# Shaping a helical minibinder around a loop tryptophan

A tryptophan, large and flat, sits between an aspartate and a proline in one loop of the target, a limonene-1,2-epoxide hydrolase domain-containing protein from Mycobacteriaceae. Two helices of an 80-residue minibinder meet at this residue. All structures and outcomes here come from a prediction model, and real binding may differ.

Target sequence: MTAEEIVRAEIAAWGSNDVDEVMSHFAEDATFDIGPDWPKLSGRDAIHEMMKAFFAGGKCVDLEIRHLAVDGEVVLMERRDHWVVDGKQMSWPVMGAYEVRDEKITAWREYFYPPKE

Starting binder: GDLDEEELIALFAVRPRIIVAIVALLRMPIDDDDEDEEEDEEYAEDVLANINKFSLKEARAIEKKIRKIVKKRRRKAAKQ

Structure prediction before any mutation:
Amino acid sequence: MTAEEIVRAEIAAWGSNDVDEVMSHFAEDATFDIGPDWPKLSGRDAIHEMMKAFFAGGKCVDLEIRHLAVDGEVVLMERRDHWVVDGKQMSWPVMGAYEVRDEKITAWREYFYPPKE
Amino acid sequence: GDLDEEELIALFAVRPRIIVAIVALLRMPIDDDDEDEEEDEEYAEDVLANINKFSLKEARAIEKKIRKIVKKRRRKAAKQ
């Protein structure tokens, strides 16, 4: 599978709300990063723990890919994430980057602009 | 009651940062002789266990506190 196919499969798996299915696409040494103000998560086990907490907070409807570009083993995307929380539909935009090696995601970065205080 | 739509959106902007910070914090080495680090670990565990129960005001206060704790621990780790 190509890098694009791996990342699209991982993104689509969120709609199952099955944490193990989502995590099956990640390498054992994968990292997750949301910018320099926050720590990087290192290892699939750390990302798995985070993922459990995400899914405990609501039900994912769909991670809507708006645009996707590929640069070798790097996949870049603009998406909109759709969730149901306490019976209410919610969505917000995300810019993401993924690095793929040996058909697994090895690095996952998200770039977003939180509301200002 | 229930959070309104705007409050729910704001809460879901804050909650992921708290989760990332706590998951990272709980995997850092702890200095057993540092009572503050032991207390911070207990605080982080309690926050994570209750992550879905906090009001928006509480979550914003937690985000600020957790971010400070993580910054301090990262600076200490970088010296070693």

The tryptophan is the target's W38. The binder's helix 1 runs across the site, helix 2 touches one edge, and helix 3 lies along the W38 loop. Each trial makes substitutions in the parent, the best design so far, and is compared with it.

## The ends of helix 1

The first trial pairs E5I with R27S. The binder's E5 only grazes the target's Q89, while R27 rests on the target's A46 and forms a salt bridge with E49. The result is a large predicted loss. I5 still grazes Q89, and S27 hardly reaches A46. The bridge is gone, but the fault could equally lie with replacing a helix-friendly glutamate by isoleucine.

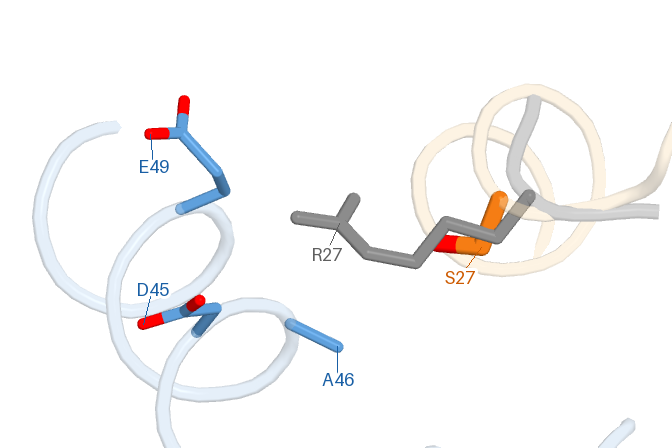
R27S near the target's D45, A46 and E49, with the old side chain gray, the new one orange and target residues blue. Each close-up shows one of several predicted models, with close polar atoms joined by dashes; the text counts only contacts that most of the models share.

R27W changes the same bridging arginine alone, and ranks worse. The indole lies against the target's D45, A46 and E49, while the binder's R67 loses its own salt bridge to the target's D37. An uncharged ring may be a poor match for this acidic rim.

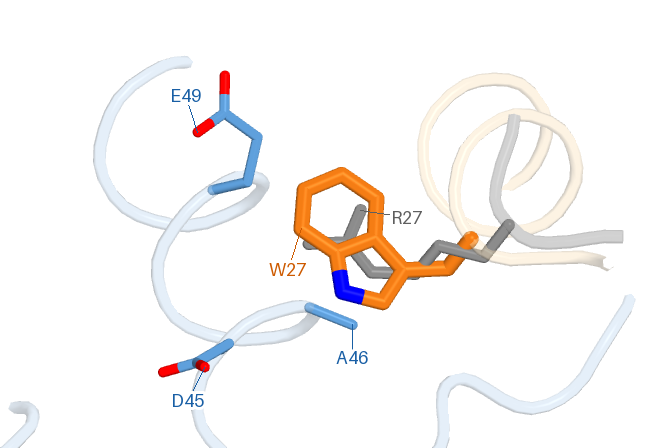
R27W beside the target's D45, A46 and E49.

## Around the target's W38 loop

E63Y and R67K both alter helix 3. Each old residue touches the target's W38, and R67 also pairs with D37. The variant ranks better and becomes the parent. K67 keeps W38 but gives up D37, and Y63 spans W38 and P115. The binder's P16 and R17 also reach the target's F112. Wider nonpolar contact may outweigh the lost salt bridge, though neither substitution can be credited alone.

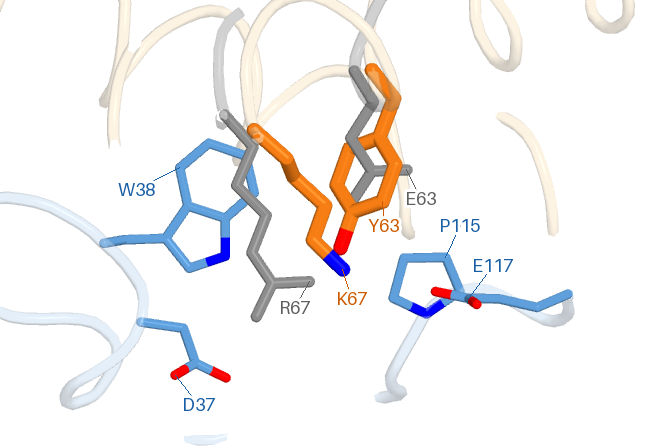
E63Y and R67K with the target's D37, W38, P115 and E117.

Next come G1S, F12M and R17Y. G1 has no steady contact, and F12 lies on the target's V85, M90 and W92. R17 sits among the target's I34, W38, F112 and P115, hydrogen bonding to the backbone of F112 and Y113. Together they bring a predicted gain, and all three carry forward. S1 meets the target's D86, M12 keeps the same partners, and Y17 keeps the packing without those hydrogen bonds. A ring plausibly suits this nonpolar niche better than a charge, but the gain belongs to the set.

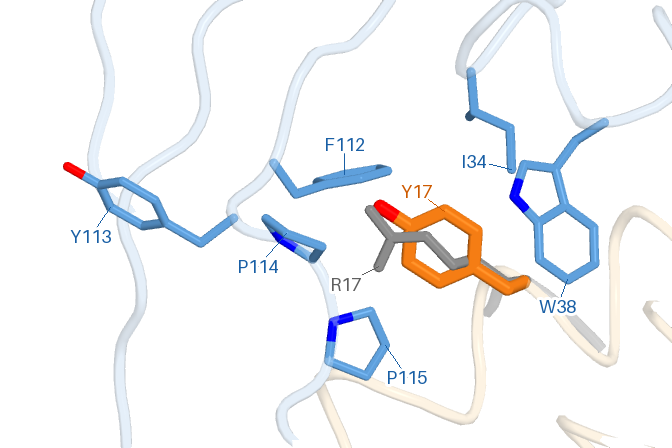
R17Y among the target's I34, W38, F112 and P115.

N52L removes a hydrogen bond from helix 2 to the backbone of the target's A56, and the accompanying Y63M removes the ring lying on W38 and P115. This design ranks far worse. The model cannot place it reliably on the target, so there are no new contacts from which to read a cause.

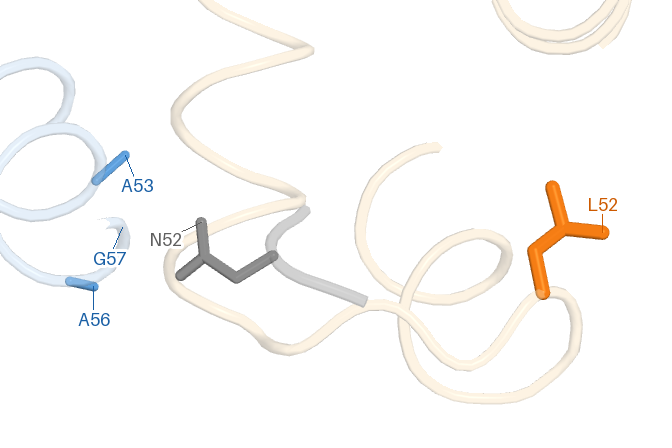
N52L, laid onto the parent's pose, near the target's A53, A56 and G57.

M28L changes a loop residue that brushes the target's P39, while K67W replaces the lysine on W38. A predicted loss follows. L28 makes no lasting contact, and W67 gains no partner beyond W38. A few contacts appear elsewhere, so the interface offers no clear explanation.

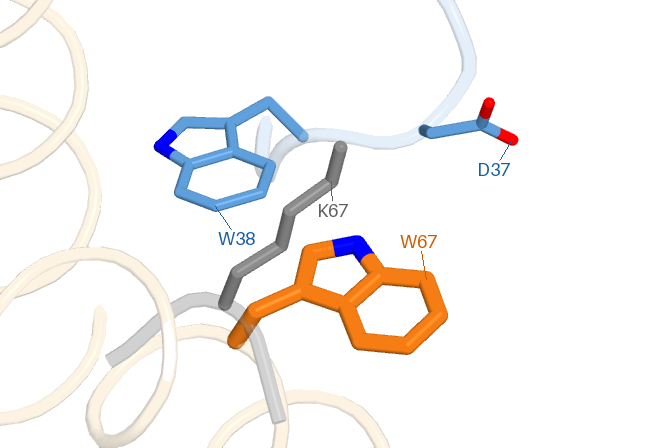
K67W beside the target's D37 and W38.

S1N, M12Y and Y17L revisit the serine on the target's D86, the methionine on V85, M90 and W92, and the tyrosine beside W38. The predicted loss is large. Y12 and L17 keep their predecessors' neighbors, but N1 lets go of D86, and the binder's L8 and I9 slip off the target's V85 and M90, respectively. Touching the same residues need not mean fitting them equally well, though no single culprit is isolated.

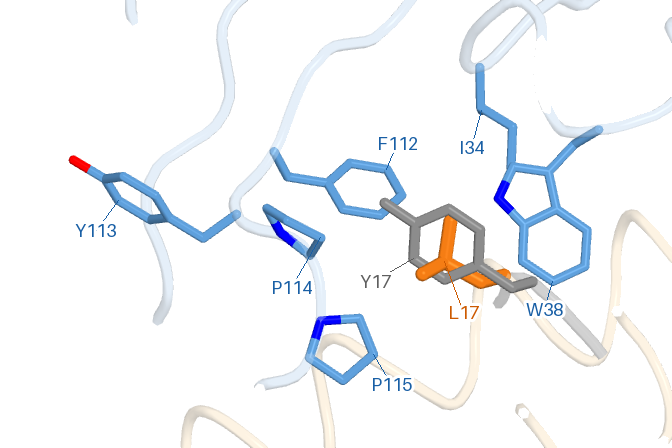
Y17L among the target's I34, W38, F112 and P115.

A13V and A21E enlarge two alanines of helix 1, the first just brushing the target's P115 and the second resting on W38. The pair ranks far worse. The binder shifts, with V13 now against W38 and F112, E21 finding no steady partner, and the binder's M12 and I19 leaving the target's M90 and M50. Added bulk or charge on this close-fitting face probably unseats the helix.

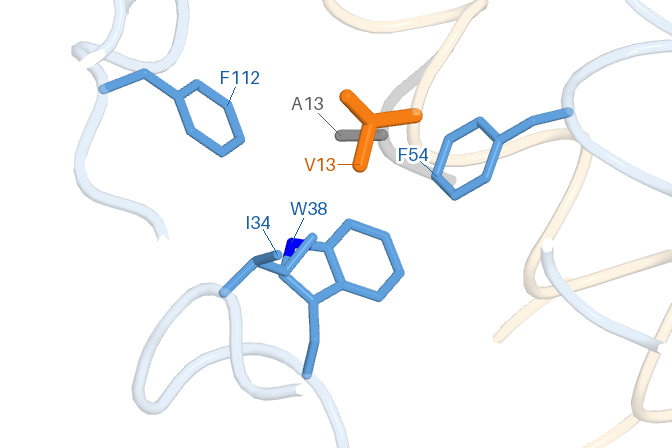
A13V with the target's I34, W38, F54 and F112, the parent laid onto the variant's pose.

## The target's F54 and the edges of the site

P16L replaces a proline within helix 1 that contacts the target's F54. It ranks better and is carried forward. L16 stays on F54, while the binder's E5 gains the target's M90 and a hydrogen bond to the S91 backbone, and I9 reaches W92. The binder's V20 loses M50, and N52 loses its bond to A56. Proline lacks the amide hydrogen a regular helix needs, so leucine probably lets the helix settle against the target's strands.

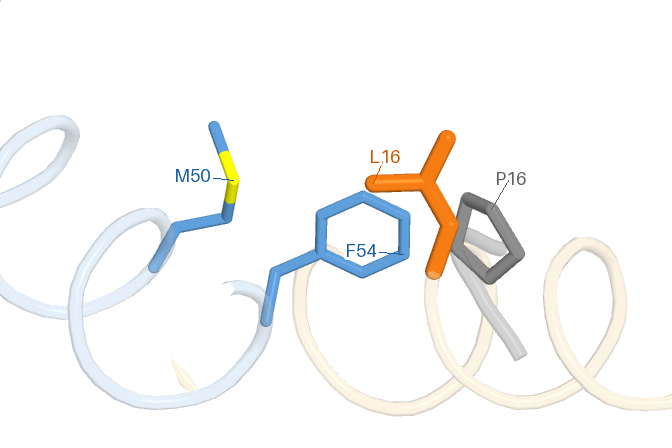
P16L beside the target's M50 and F54.

D2E lengthens an N-terminal residue that scarcely meets the target's K88. The ranking holds steady, and the parent stays. E2 does form a salt bridge with K88, but an ion pair on a terminal loop probably competes with water for little net benefit.

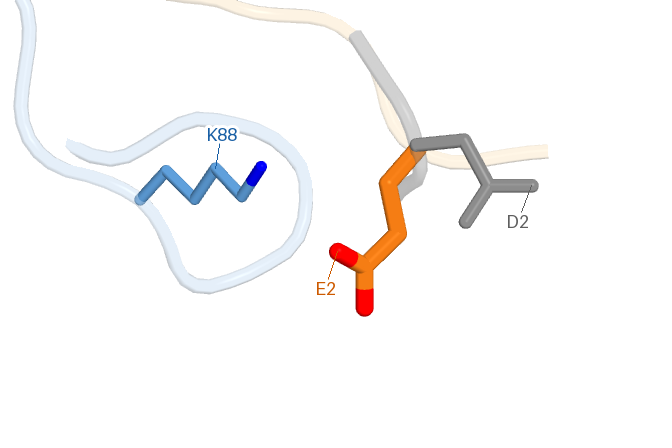
D2E beside the target's K88.

A13S and R74K follow. A13 lightly touches the target's W92 and P115, while R74 lies on D37 and hydrogen bonds to the backbone of P36 and D37. There is no clear predicted change. S13 settles on W92 and K74 retains the P36 bond, suggesting that these conservative swaps preserve enough of the fit.

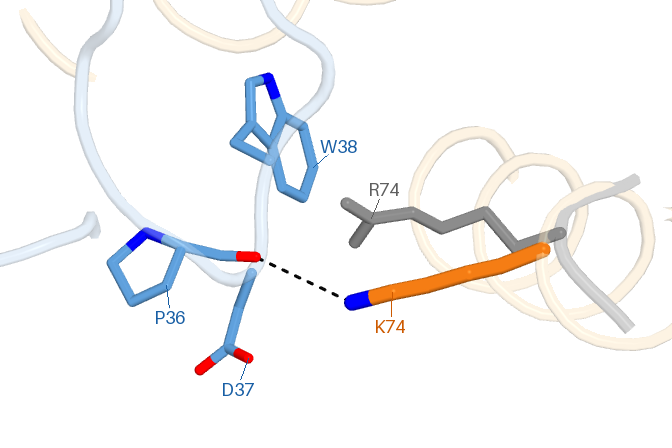
R74K near the target's P36, D37 and W38.

R15K and N52K alter two residues that reach the target's backbone: R15 hydrogen bonds to G57, and N52 now bonds to A53 and touches G57. The variant ranks worse. K15 has no steady partner, K52 merely leans on the target's A56, and the binder's E5 and L8 lose contacts on the strands. The lysines may fit this edge poorly, although the missing hydrogen bonds need not be the cause.

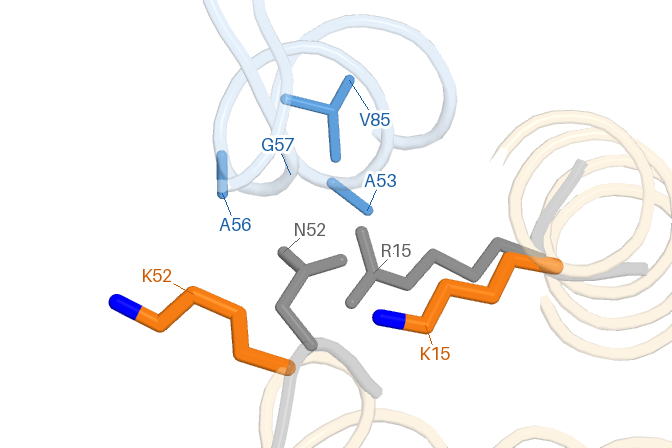
R15K and N52K near the target's A53, A56, G57 and V85.

V14W puts a large ring in place of a valine on the target's P115. It ranks about level with the parent. W14 keeps P115 and bonds to the K116 backbone, but the binder's M12 loses the target's W83. Gains at the edge may simply offset a looser fit elsewhere.

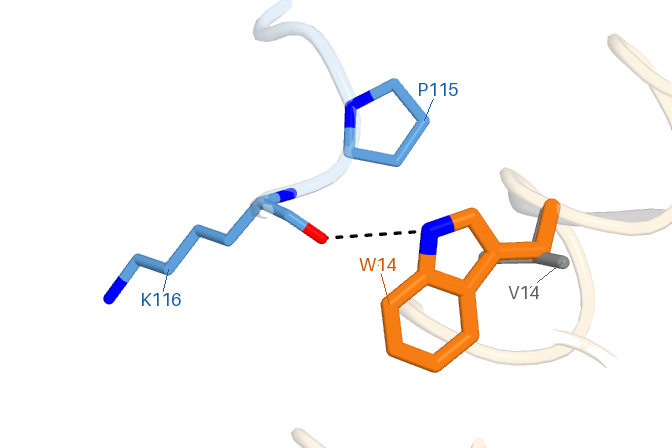
V14W beside the target's P115 and K116.

R27K changes the arginine paired with the target's E49, and V70L enlarges a helix 3 residue on P39. Neither a predicted gain nor a loss emerges. K27 touches A46 without the salt bridge, and L70 covers both W38 and P39. Either the effects cancel or both are small.

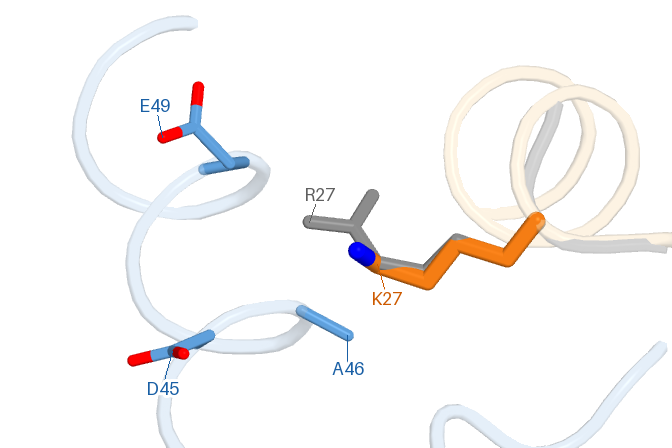
R27K near the target's D45, A46 and E49.

Y63E restores the starting glutamate where tyrosine spans the target's W38 and P115. The ranking is essentially unchanged. E63 keeps only W38, while the binder's E6 and I9 take up contact with P115. The tyrosine thus looks dispensable in this parent, despite arriving in a favorable pair.

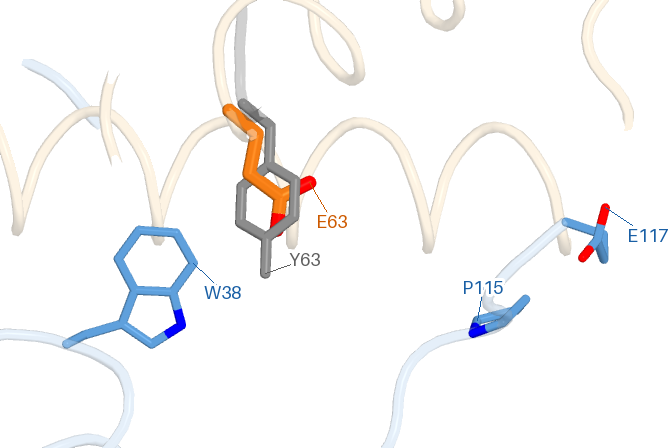
Y63E with the target's W38, P115 and E117.

## The target's strands and helical rim

M12T shortens a side chain now surrounded by the target's F54, W83, V85, M90 and W92. It ranks about the same. T12 retains F54, M90 and W92, which may be enough. The binder's R15 and N52 also lose their hydrogen bonds to the target's backbone, suggesting those bonds are not essential.

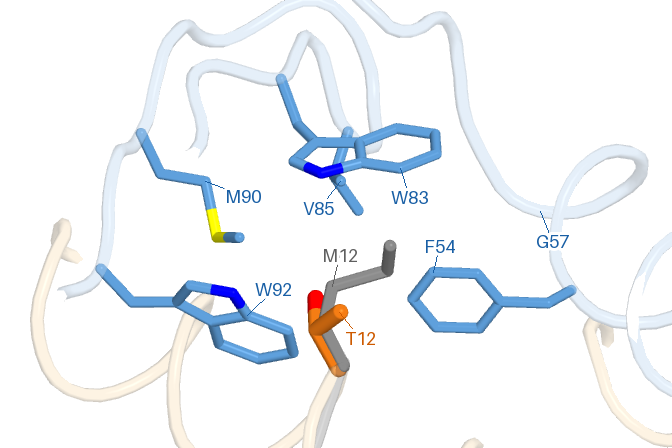
M12T among the target's F54, W83, V85, M90 and W92.

I9V, R27A and A44M are tried together. I9 lies on the target's M90, S91 and W92, R27 bridges to E49, and A44 in helix 2 has no steady target contact. The variant ties roughly with the parent. V9 keeps M90 and W92, while A27 and M44 stay clear of the target. The E49 bridge again appears optional.

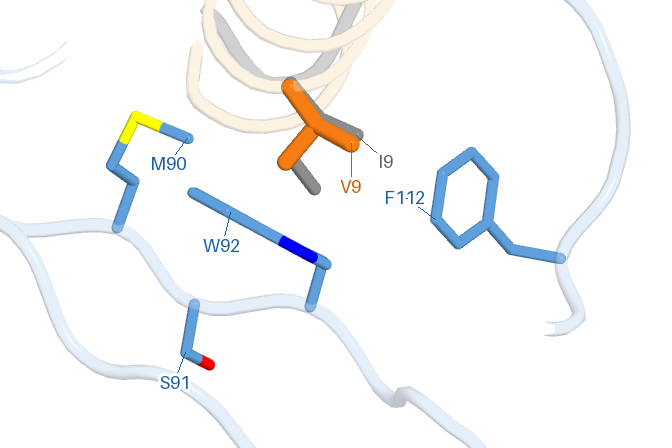
I9V beside the target's M90, S91 and W92.

E5A, M12F and R27A replace the glutamate on the target's M90 and S91, the methionine in the nonpolar patch beside it, and the arginine at E49. This combination gives a predicted loss. Both alanines lose contact, while F12 keeps the methionine's partners and adds the target's G57. Since R27A was tolerated in other company, the lost anchor at position 5 or the rigid ring at 12 is the likelier cause.

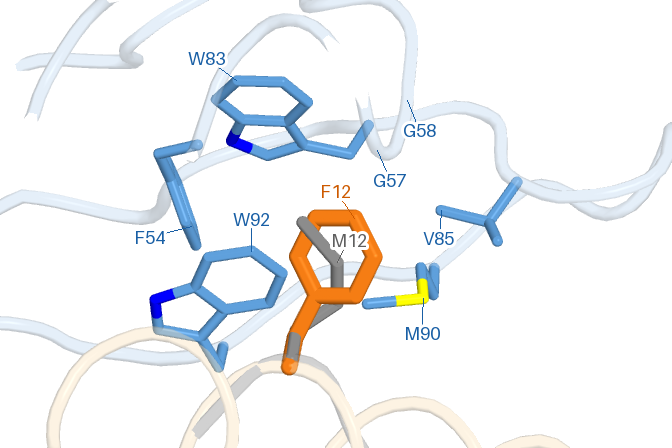
M12F among the target's F54, G57, W83, V85, M90 and W92.

L48R places a charge on helix 2, where leucine only skims the target's E49 and A53. The ranking barely moves. R48 forms a salt bridge with E49, while the binder's E5 loses its bond to the target's S91. Once more, an added peripheral ion pair brings no net predicted gain.

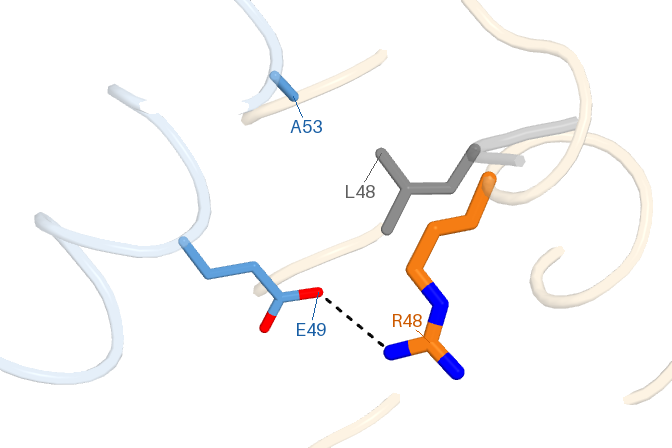
L48R near the target's E49 and A53.

## The whole interface

The best design carries G1S, F12M, P16L, R17Y, E63Y and R67K. It ranks far better than the start, with a confidently predicted interface.

Final binder: SDLDEEELIALMAVRLYIIVAIVALLRMPIDDDDEDEEEDEEYAEDVLANINKFSLKEARAIYKKIKKIVKKRRRKAAKQ

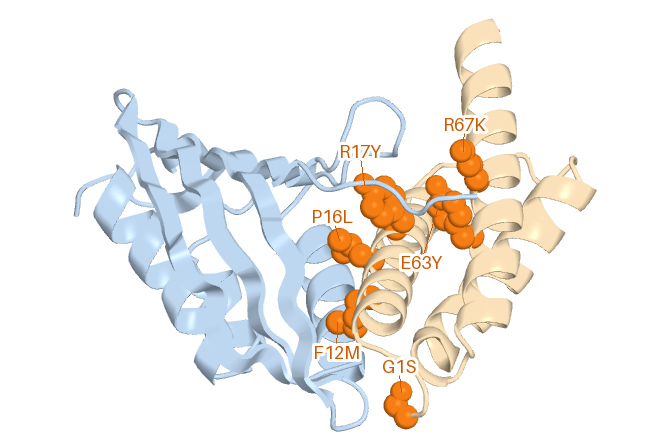
The final complex, with the target pale blue, the binder pale orange and side chains that differ from the start as orange spheres.

For this target, the predictions favor a largely nonpolar face on helix 1. The binder's L8, I9 and M12 cover the target's strands around V85, M90 and W92, with valine tolerated at 9 and threonine at 12. Leucine is favored over proline at 16, against the target's F54, and is the only gain traced to a single substitution. The binder's I19, V20 and V23, never varied, continue this face toward the target's M50 and L41.

Around the target's W38, the favored arrangement is tyrosine at binder position 17, small residues at 13 and 21, and lysine at 67, with either tyrosine or glutamate at 63. The binder's E5 and N52 seem worth keeping, since every variant replacing either ranks worse, though always alongside other changes.

The predictions argue against tryptophan at 27 and, less directly, against tryptophan at 67, a return to aromatic rings at 12, or crowding at 13 and 21. Extra salt bridges to the target's K88 or E49 add no predicted affinity, so the close fit of helix 1 appears to matter more than charge pairs at the rim.